# Nanobody mutations at the surface of a Helicobacter HP0268 domain

The nanobody described here covers a patch of β-strands and adjoining loops on the HP0268 domain-containing protein from Helicobacter. The patch mixes tyrosines and aliphatic side chains with charged residues and accessible backbone. All structures and binding outcomes below are computational predictions, not measurements.

Target sequence: MELKIARADLHTKKKNEAKISLDEIKTRVQEHNEHAFYLDGTNTHKDMQKAKASLEKSGLRVQLNEVRYGLDDNTYIYELYVV

Starting nanobody (VHH): QVQLQESGGGLVMTGGSLRLSCAVSGRTFRLRSVAWFRQAPGKEREFVSGMLWHAPFTYSADSVKDRFTISRDKTKNTVYLQMNSLKPEDTAVYYCAAIRPGGNNNDTLASYYDYWGQGTQVTVSS

Folding the sequences together gives this model.
Amino acid sequence: MELKIARADLHTKKKNEAKISLDEIKTRVQEHNEHAFYLDGTNTHKDMQKAKASLEKSGLRVQLNEVRYGLDDNTYIYELYVV
Amino acid sequence: QVQLQESGGGLVMTGGSLRLSCAVSGRTFRLRSVAWFRQAPGKEREFVSGMLWHAPFTYSADSVKDRFTISRDKTKNTVYLQMNSLKPEDTAVYYCAAIRPGGNNNDTLASYYDYWGQGTQVTVSS
């Protein structure tokens, strides 16, 4: 499963071309001690829940959050936070 | 457990530039966002520009997005606000603030920010 990485600027019209795999997320947590990952708001909520569940199966504690910027319902990203 | 200290404020002429600095110390691996807010006399505190601590993501208020740039020096744990083409209406106390990860927040709203600096005055004269 690959997820779209959060855009560098929510105001840009560029398509988000950057992705990260769950295996890469697991590696960054386990080998590089990273705790938070920011995924584009255009990933489906269903896919984000599957990503959370897959990370939990590997022994991680994971929170899935929405992080908003502004009052527009379309200006948010996802946070996968490894507790 | 995070401390923020602003610097770089002062008096500048209309059209001038300033760079604000926010020194971030403490448990910085537990940060989500660092942002600049400002408060002019008689007004409420308003969001200026913010960034994620652990990702190359920034967001700026429409009123400043063409003139102000937020950035970070990873080696110094310092966040910058480069302010260009300054106007008298930019006169305010500028605050640096930070949010911890782990919550459904709106990171443009001051009420969600856990840590605050003491502020630095920016005055733009004609």

Numbering is sequential along each chain, not by an antibody scheme. Mutations are always in the nanobody, and each step is compared with the parent, the best design up to that point.

## 1. P56N and Y59A

In CDR2, P56 grazes target A8, while Y59 rests against target H11 and Y69. The pair of mutations is predicted to be harmless, and the parent is kept. N56 stays peripheral, and A59 retains Y69 but loses H11, suggesting that the ring at 59 is dispensable.

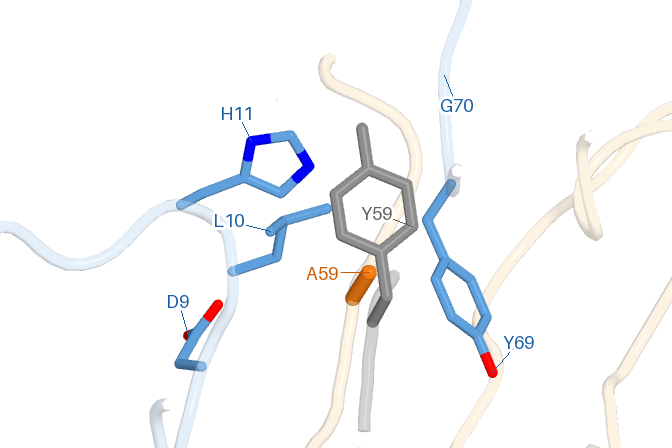
Y59A near target H11 and Y69, with the old side chain gray, the new one orange and target residues blue. Throughout, dashed lines are the polar contacts of just the one model drawn; a bond that most other predictions lack is treated as absent in the text.

## 2. L52E

L52 in CDR2 lies against target Y38 and I77. Glutamate here makes a poorer predicted binder and is dropped. E52 forms a hydrogen bond to target Y69 but gives up both packing partners, probably a bad trade at a hydrophobic site where a carboxylate is costly to bury.

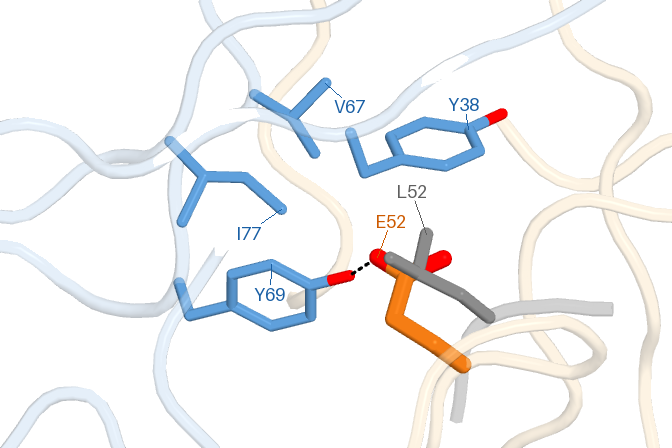
L52E with target Y38, Y69 and I77.

## 3. S33F, P56Y and N106G

S33 in CDR1 hydrogen-bonds to target Y69, and P56 skims target A8. N106 in CDR3 contacts target R68 and bonds to the backbone of G70. Together, the mutations are expected to hurt badly and are discarded. No reliable complex emerges; crowding by the new rings or a looser CDR3 could be responsible.

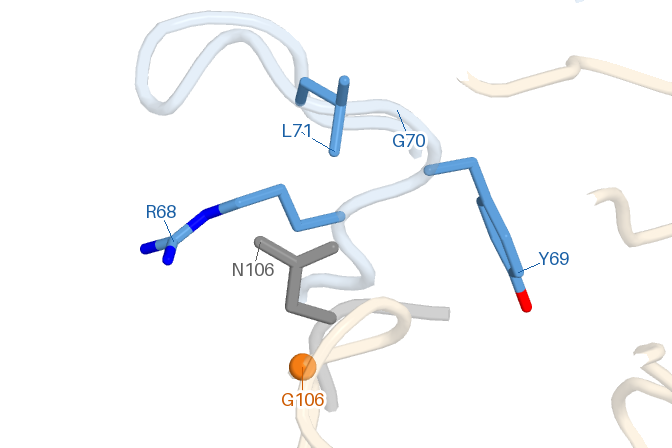
N106G beside target R68 to L71.

## 4. G102P and N104Y

In CDR3, the G102 backbone hydrogen-bonds to target E79, while N104 touches target N65 and bonds to the E66 backbone. This variant is a far poorer predicted binder, so the parent stays. Its placement on the target is uncertain. Proline lacks an amide hydrogen and restricts the backbone, which may disrupt the loop, although the bulky tyrosine could also contribute.

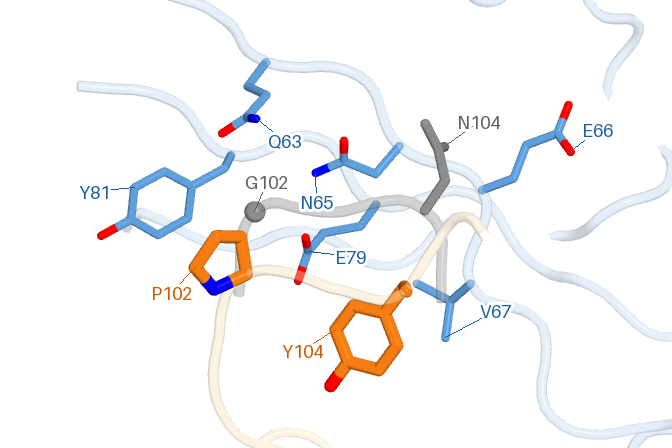
N104Y and G102P near target N65, E66 and E79.

## 5. F57Y

F57 in CDR2 spreads across target A6, R7, A8, L10, Y69 and I77. Adding a hydroxyl leaves predicted binding essentially unchanged and is not adopted. Y57 keeps most of these partners but loses A8 and L10, so that packing appears to matter little.

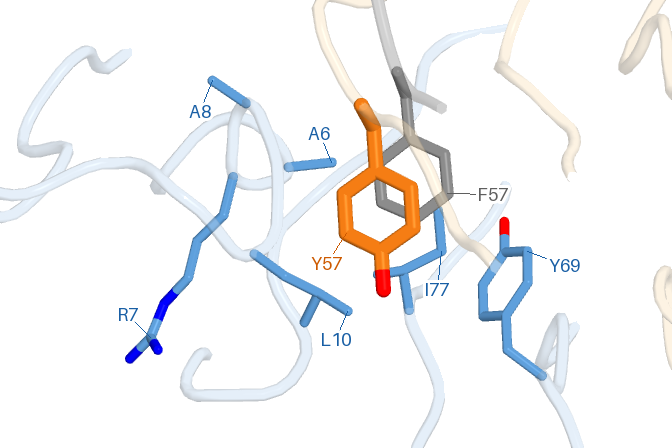
F57Y among target A6 to A8, L10, Y69 and I77.

## 6. N104S

N104, which meets target N65 and the E66 backbone, is now mutated alone. Serine is predicted to be harmless, though it does not displace the parent. It preserves the hydrogen bond to E66, and the lost N65 contact seems expendable.

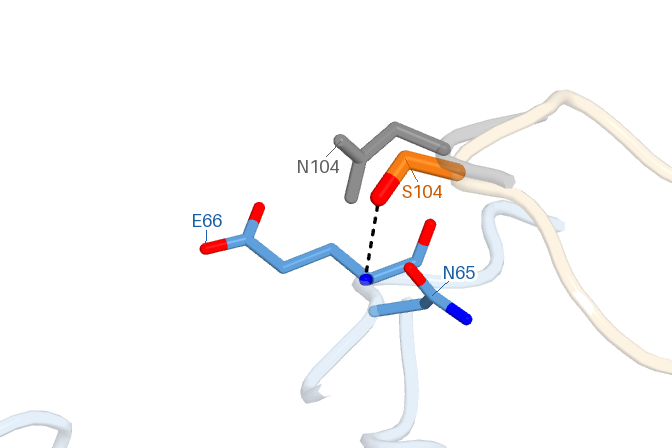
N104S next to target N65 and E66.

## 7. D107P and Y112F

D107 in CDR3 contacts target V67 and Y69, hydrogen-bonds to Y69 and pairs its backbone with that of R68. Y112, also in CDR3, has no persistent target contact. The combination is predicted to be harmful and is set aside. P107 still touches V67 and Y69, but both hydrogen bonds vanish, and neighboring T108 leaves target G70. Lost backbone pairing is a plausible cause, though an indirect effect of F112 is not excluded.

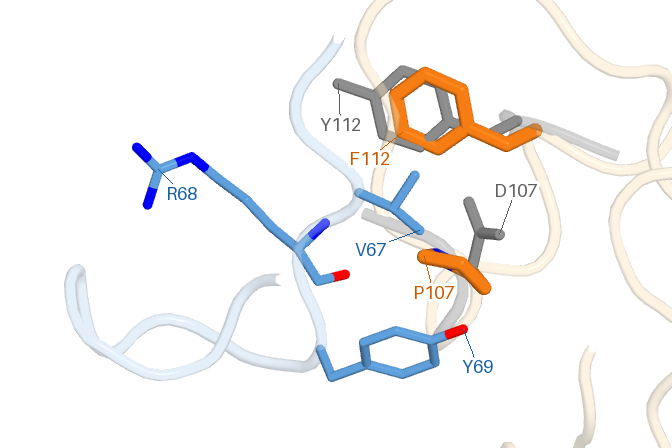
D107P and Y112F, shown with target V67, R68 and Y69.

## 8. Y59L

Leucine replaces the CDR2 tyrosine that contacts target H11 and Y69. The change is expected neither to help nor to hurt, and Y59 remains. Like alanine, L59 keeps only Y69, again implying that the ring's contact with H11 adds little.

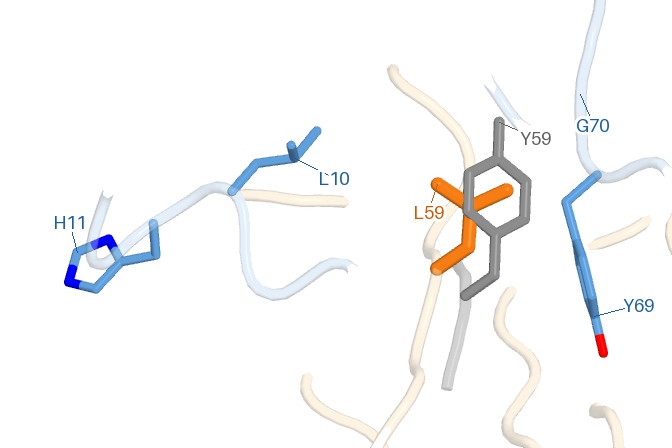
Y59L near target L10, H11, Y69 and G70.

## 9. Y59N and P101F

The Y59 mutation is paired with one at P101, a CDR3 residue lying against target Y81. Predicted binding is about level with the parent, which is retained. The nanobody shifts, with N59 meeting target Y69 and G70, and F101 covering A36, E79 and Y81. These gains may be offset by nanobody R32 losing target Y38 and V67, and G102 losing its bond to E79.

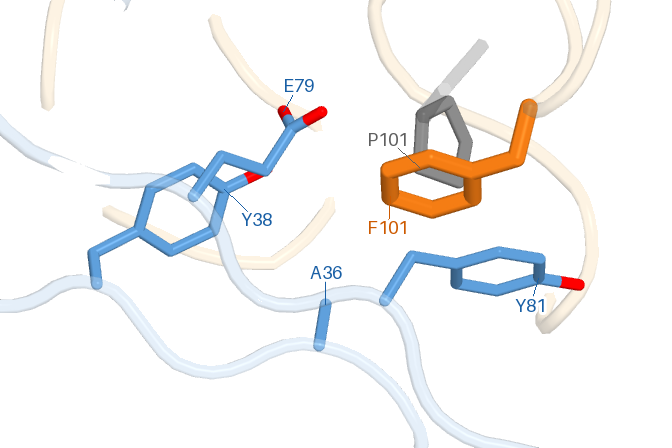
P101F with target A36, Y38, E79 and Y81.

## 10. S33G, N104V and D107T

S33 and D107 both hydrogen-bond to target Y69, and N104 bonds to the target E66 backbone. Replacing all three is predicted to be harmless but is not carried forward. Those bonds disappear, suggesting that they are not essential. Unlike proline, T107 preserves backbone pairing with target R68, and it adds a side-chain bond to that backbone.

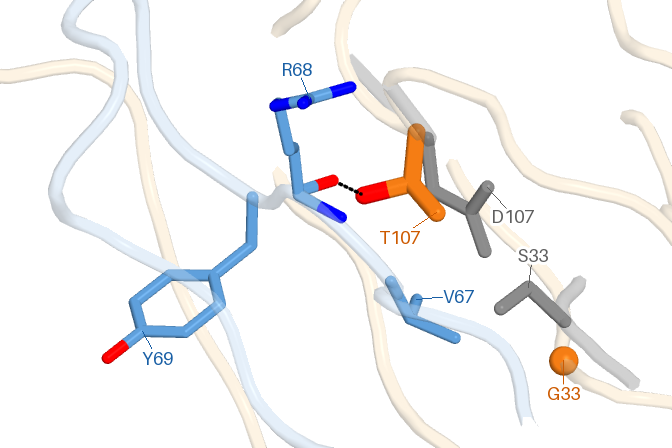
D107T and S33G around target V67, R68 and Y69.

## 11. F29S and P101L

F29 in CDR1 only brushes target H35, and P101 sits on target Y81. The double mutant is a better predicted binder and becomes the parent. The S29 backbone hydrogen-bonds to H35, while L101 reaches target A36 as well as Y81. Nanobody H54 also gains contact with A36. A snugger fit around H35 and A36 may explain the gain, but neither mutation can be credited alone.

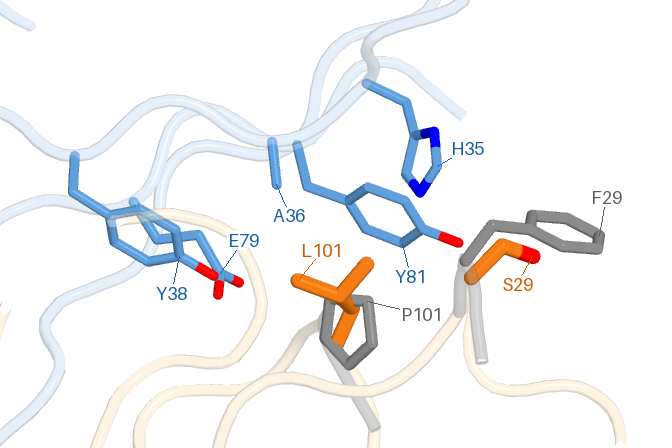
P101L and F29S near target H35, A36 and Y81.

## 12. S29D, R32F and G102V

The backbones of S29 and G102 bond to target H35 and E79, respectively. R32 in CDR1 contacts target V67 and forms a salt bridge with E79. The triple mutation is predicted to be very harmful and is rejected, with no dependable docking arrangement found. Phenylalanine cannot form the salt bridge, and valine may strain a loop suited to glycine, but the individual effects are unresolved.

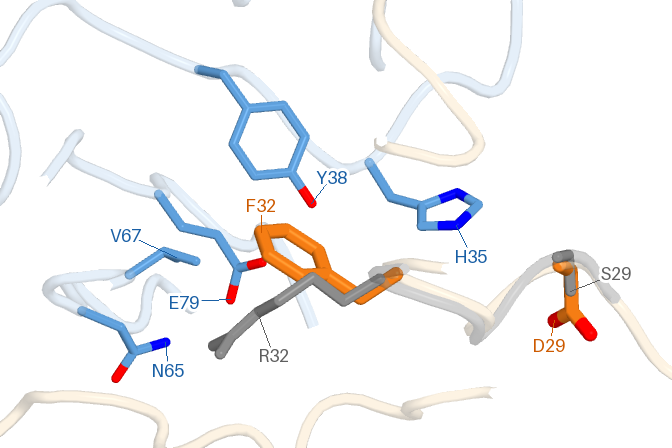
R32F and S29D, superimposed on the parent's pose, with target H35, V67 and E79.

## 13. D107L

In this parent, D107 touches target V67 and Y69 and pairs with the R68 backbone. Leucine is expected to help and is carried forward. L107 keeps these interactions and adds packing against R68, although nanobody residues 102 to 104 lose hydrogen bonds. A medium-sized nonpolar side chain probably suits the valine, the tyrosine ring and the arginine's aliphatic stem better than a carboxylate does.

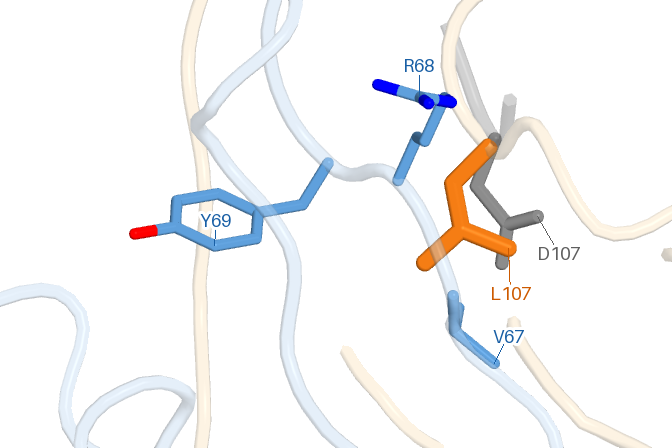
D107L against target V67, R68 and Y69.

## 14. H54D and L107Y

H54 in CDR2 rests on target A36, and L107 spans target V67 to Y69. Mutating both gives a much poorer predicted binder, and the parent stands. D54 makes no lasting contact, Y107 keeps the backbone pairing but loses packing against R68, and the bond from S29 to target H35 disappears. A charge near A36, an oversized ring at 107, or both could be at fault.

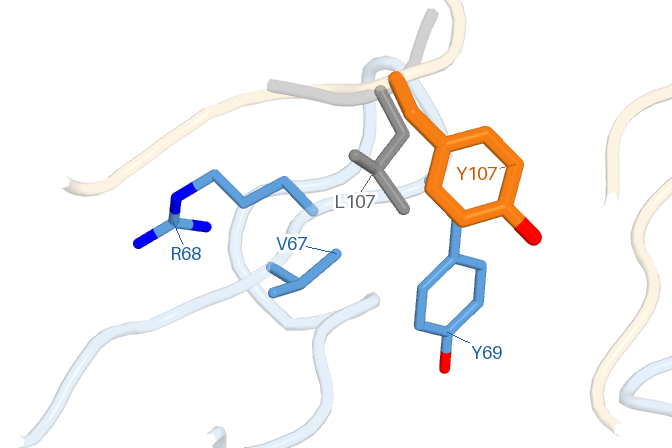
L107Y with target V67, R68 and Y69.

## 15. L101R

L101 in CDR3 lies against target A36 and Y81. Arginine is predicted to be harmless, with no advantage, so leucine stays. R101 trades A36 for packing against E79, without a salt bridge. It retains Y81, as every residue tried here does, which suggests a tolerant site.

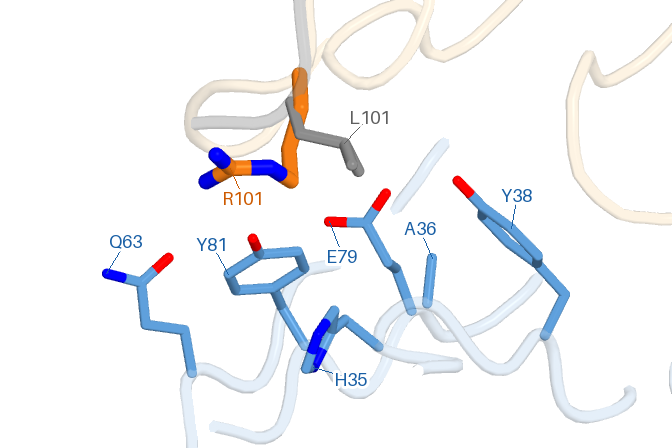
L101R near target A36, E79 and Y81.

## 16. R30I, F57G and T108I

R30 in CDR1 hydrogen-bonds to target Y81. F57 covers target A6 to A8, Y69 and I77, and T108 in CDR3 contacts Y69 and G70. The three mutations are predicted to be helpful and are kept. I30 has no stable contact and G57 barely meets the target, but I108 extends to target L71. Nanobody L52 gains packing on target I77, P56 settles on A8, and T58 pairs with the A8 backbone. Removing the ring may let CDR2 lie closer while isoleucine adds hydrophobic contact, though no variant separates these effects.

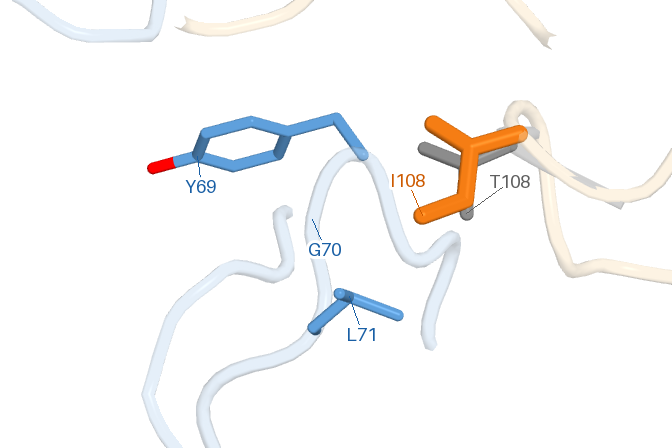
T108I beside target Y69, G70 and L71.

## The best design

The best design carries F29S, R30I, F57G, P101L, D107L and T108I. It is a far better predicted binder than the starting nanobody, and its interface is modelled with confidence.

Final sequence: QVQLQESGGGLVMTGGSLRLSCAVSGRTSILRSVAWFRQAPGKEREFVSGMLWHAPGTYSADSVKDRFTISRDKTKNTVYLQMNSLKPEDTAVYYCAAIRLGGNNNLILASYYDYWGQGTQVTVSS

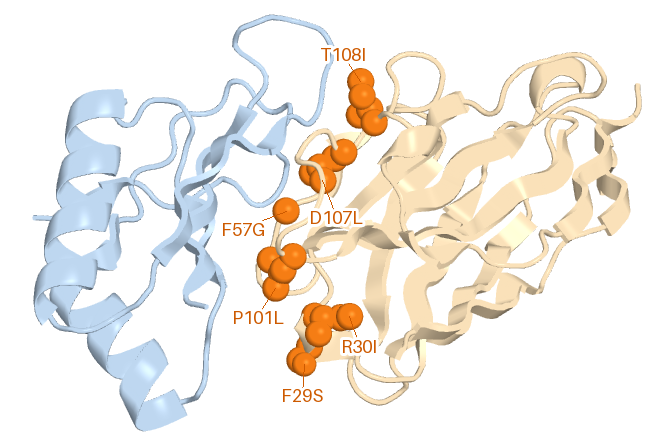
The final complex, with the target pale blue, the nanobody pale orange and mutated side chains as orange spheres.

## What the target wants from a binder

The predictions favor nonpolar side chains along target V67 to L71. Leucine at nanobody position 107 has the most direct support, while isoleucine at 108 arrived with other mutations. They also favor leucine over glutamate at 52, against target Y38 and I77. Position 101 covers target Y81 and accepts leucine or arginine, and large rings at 57 and 59 appear unnecessary.

Backbone hydrogen bonds frame this packing, from nanobody 105 and 107 to target R68, from T58 to A8 and L10, and from S29 to H35. R32 supplies a salt bridge to target E79 and seems worth keeping, although it is never mutated alone.

The clearest thing to avoid is a negative charge at 52. Proline at 107, aspartate at 54 combined with tyrosine at 107, phenylalanine at 32 or 33, and replacement of G102 also warrant caution. These occur only in poorer predicted binders, but always alongside other changes.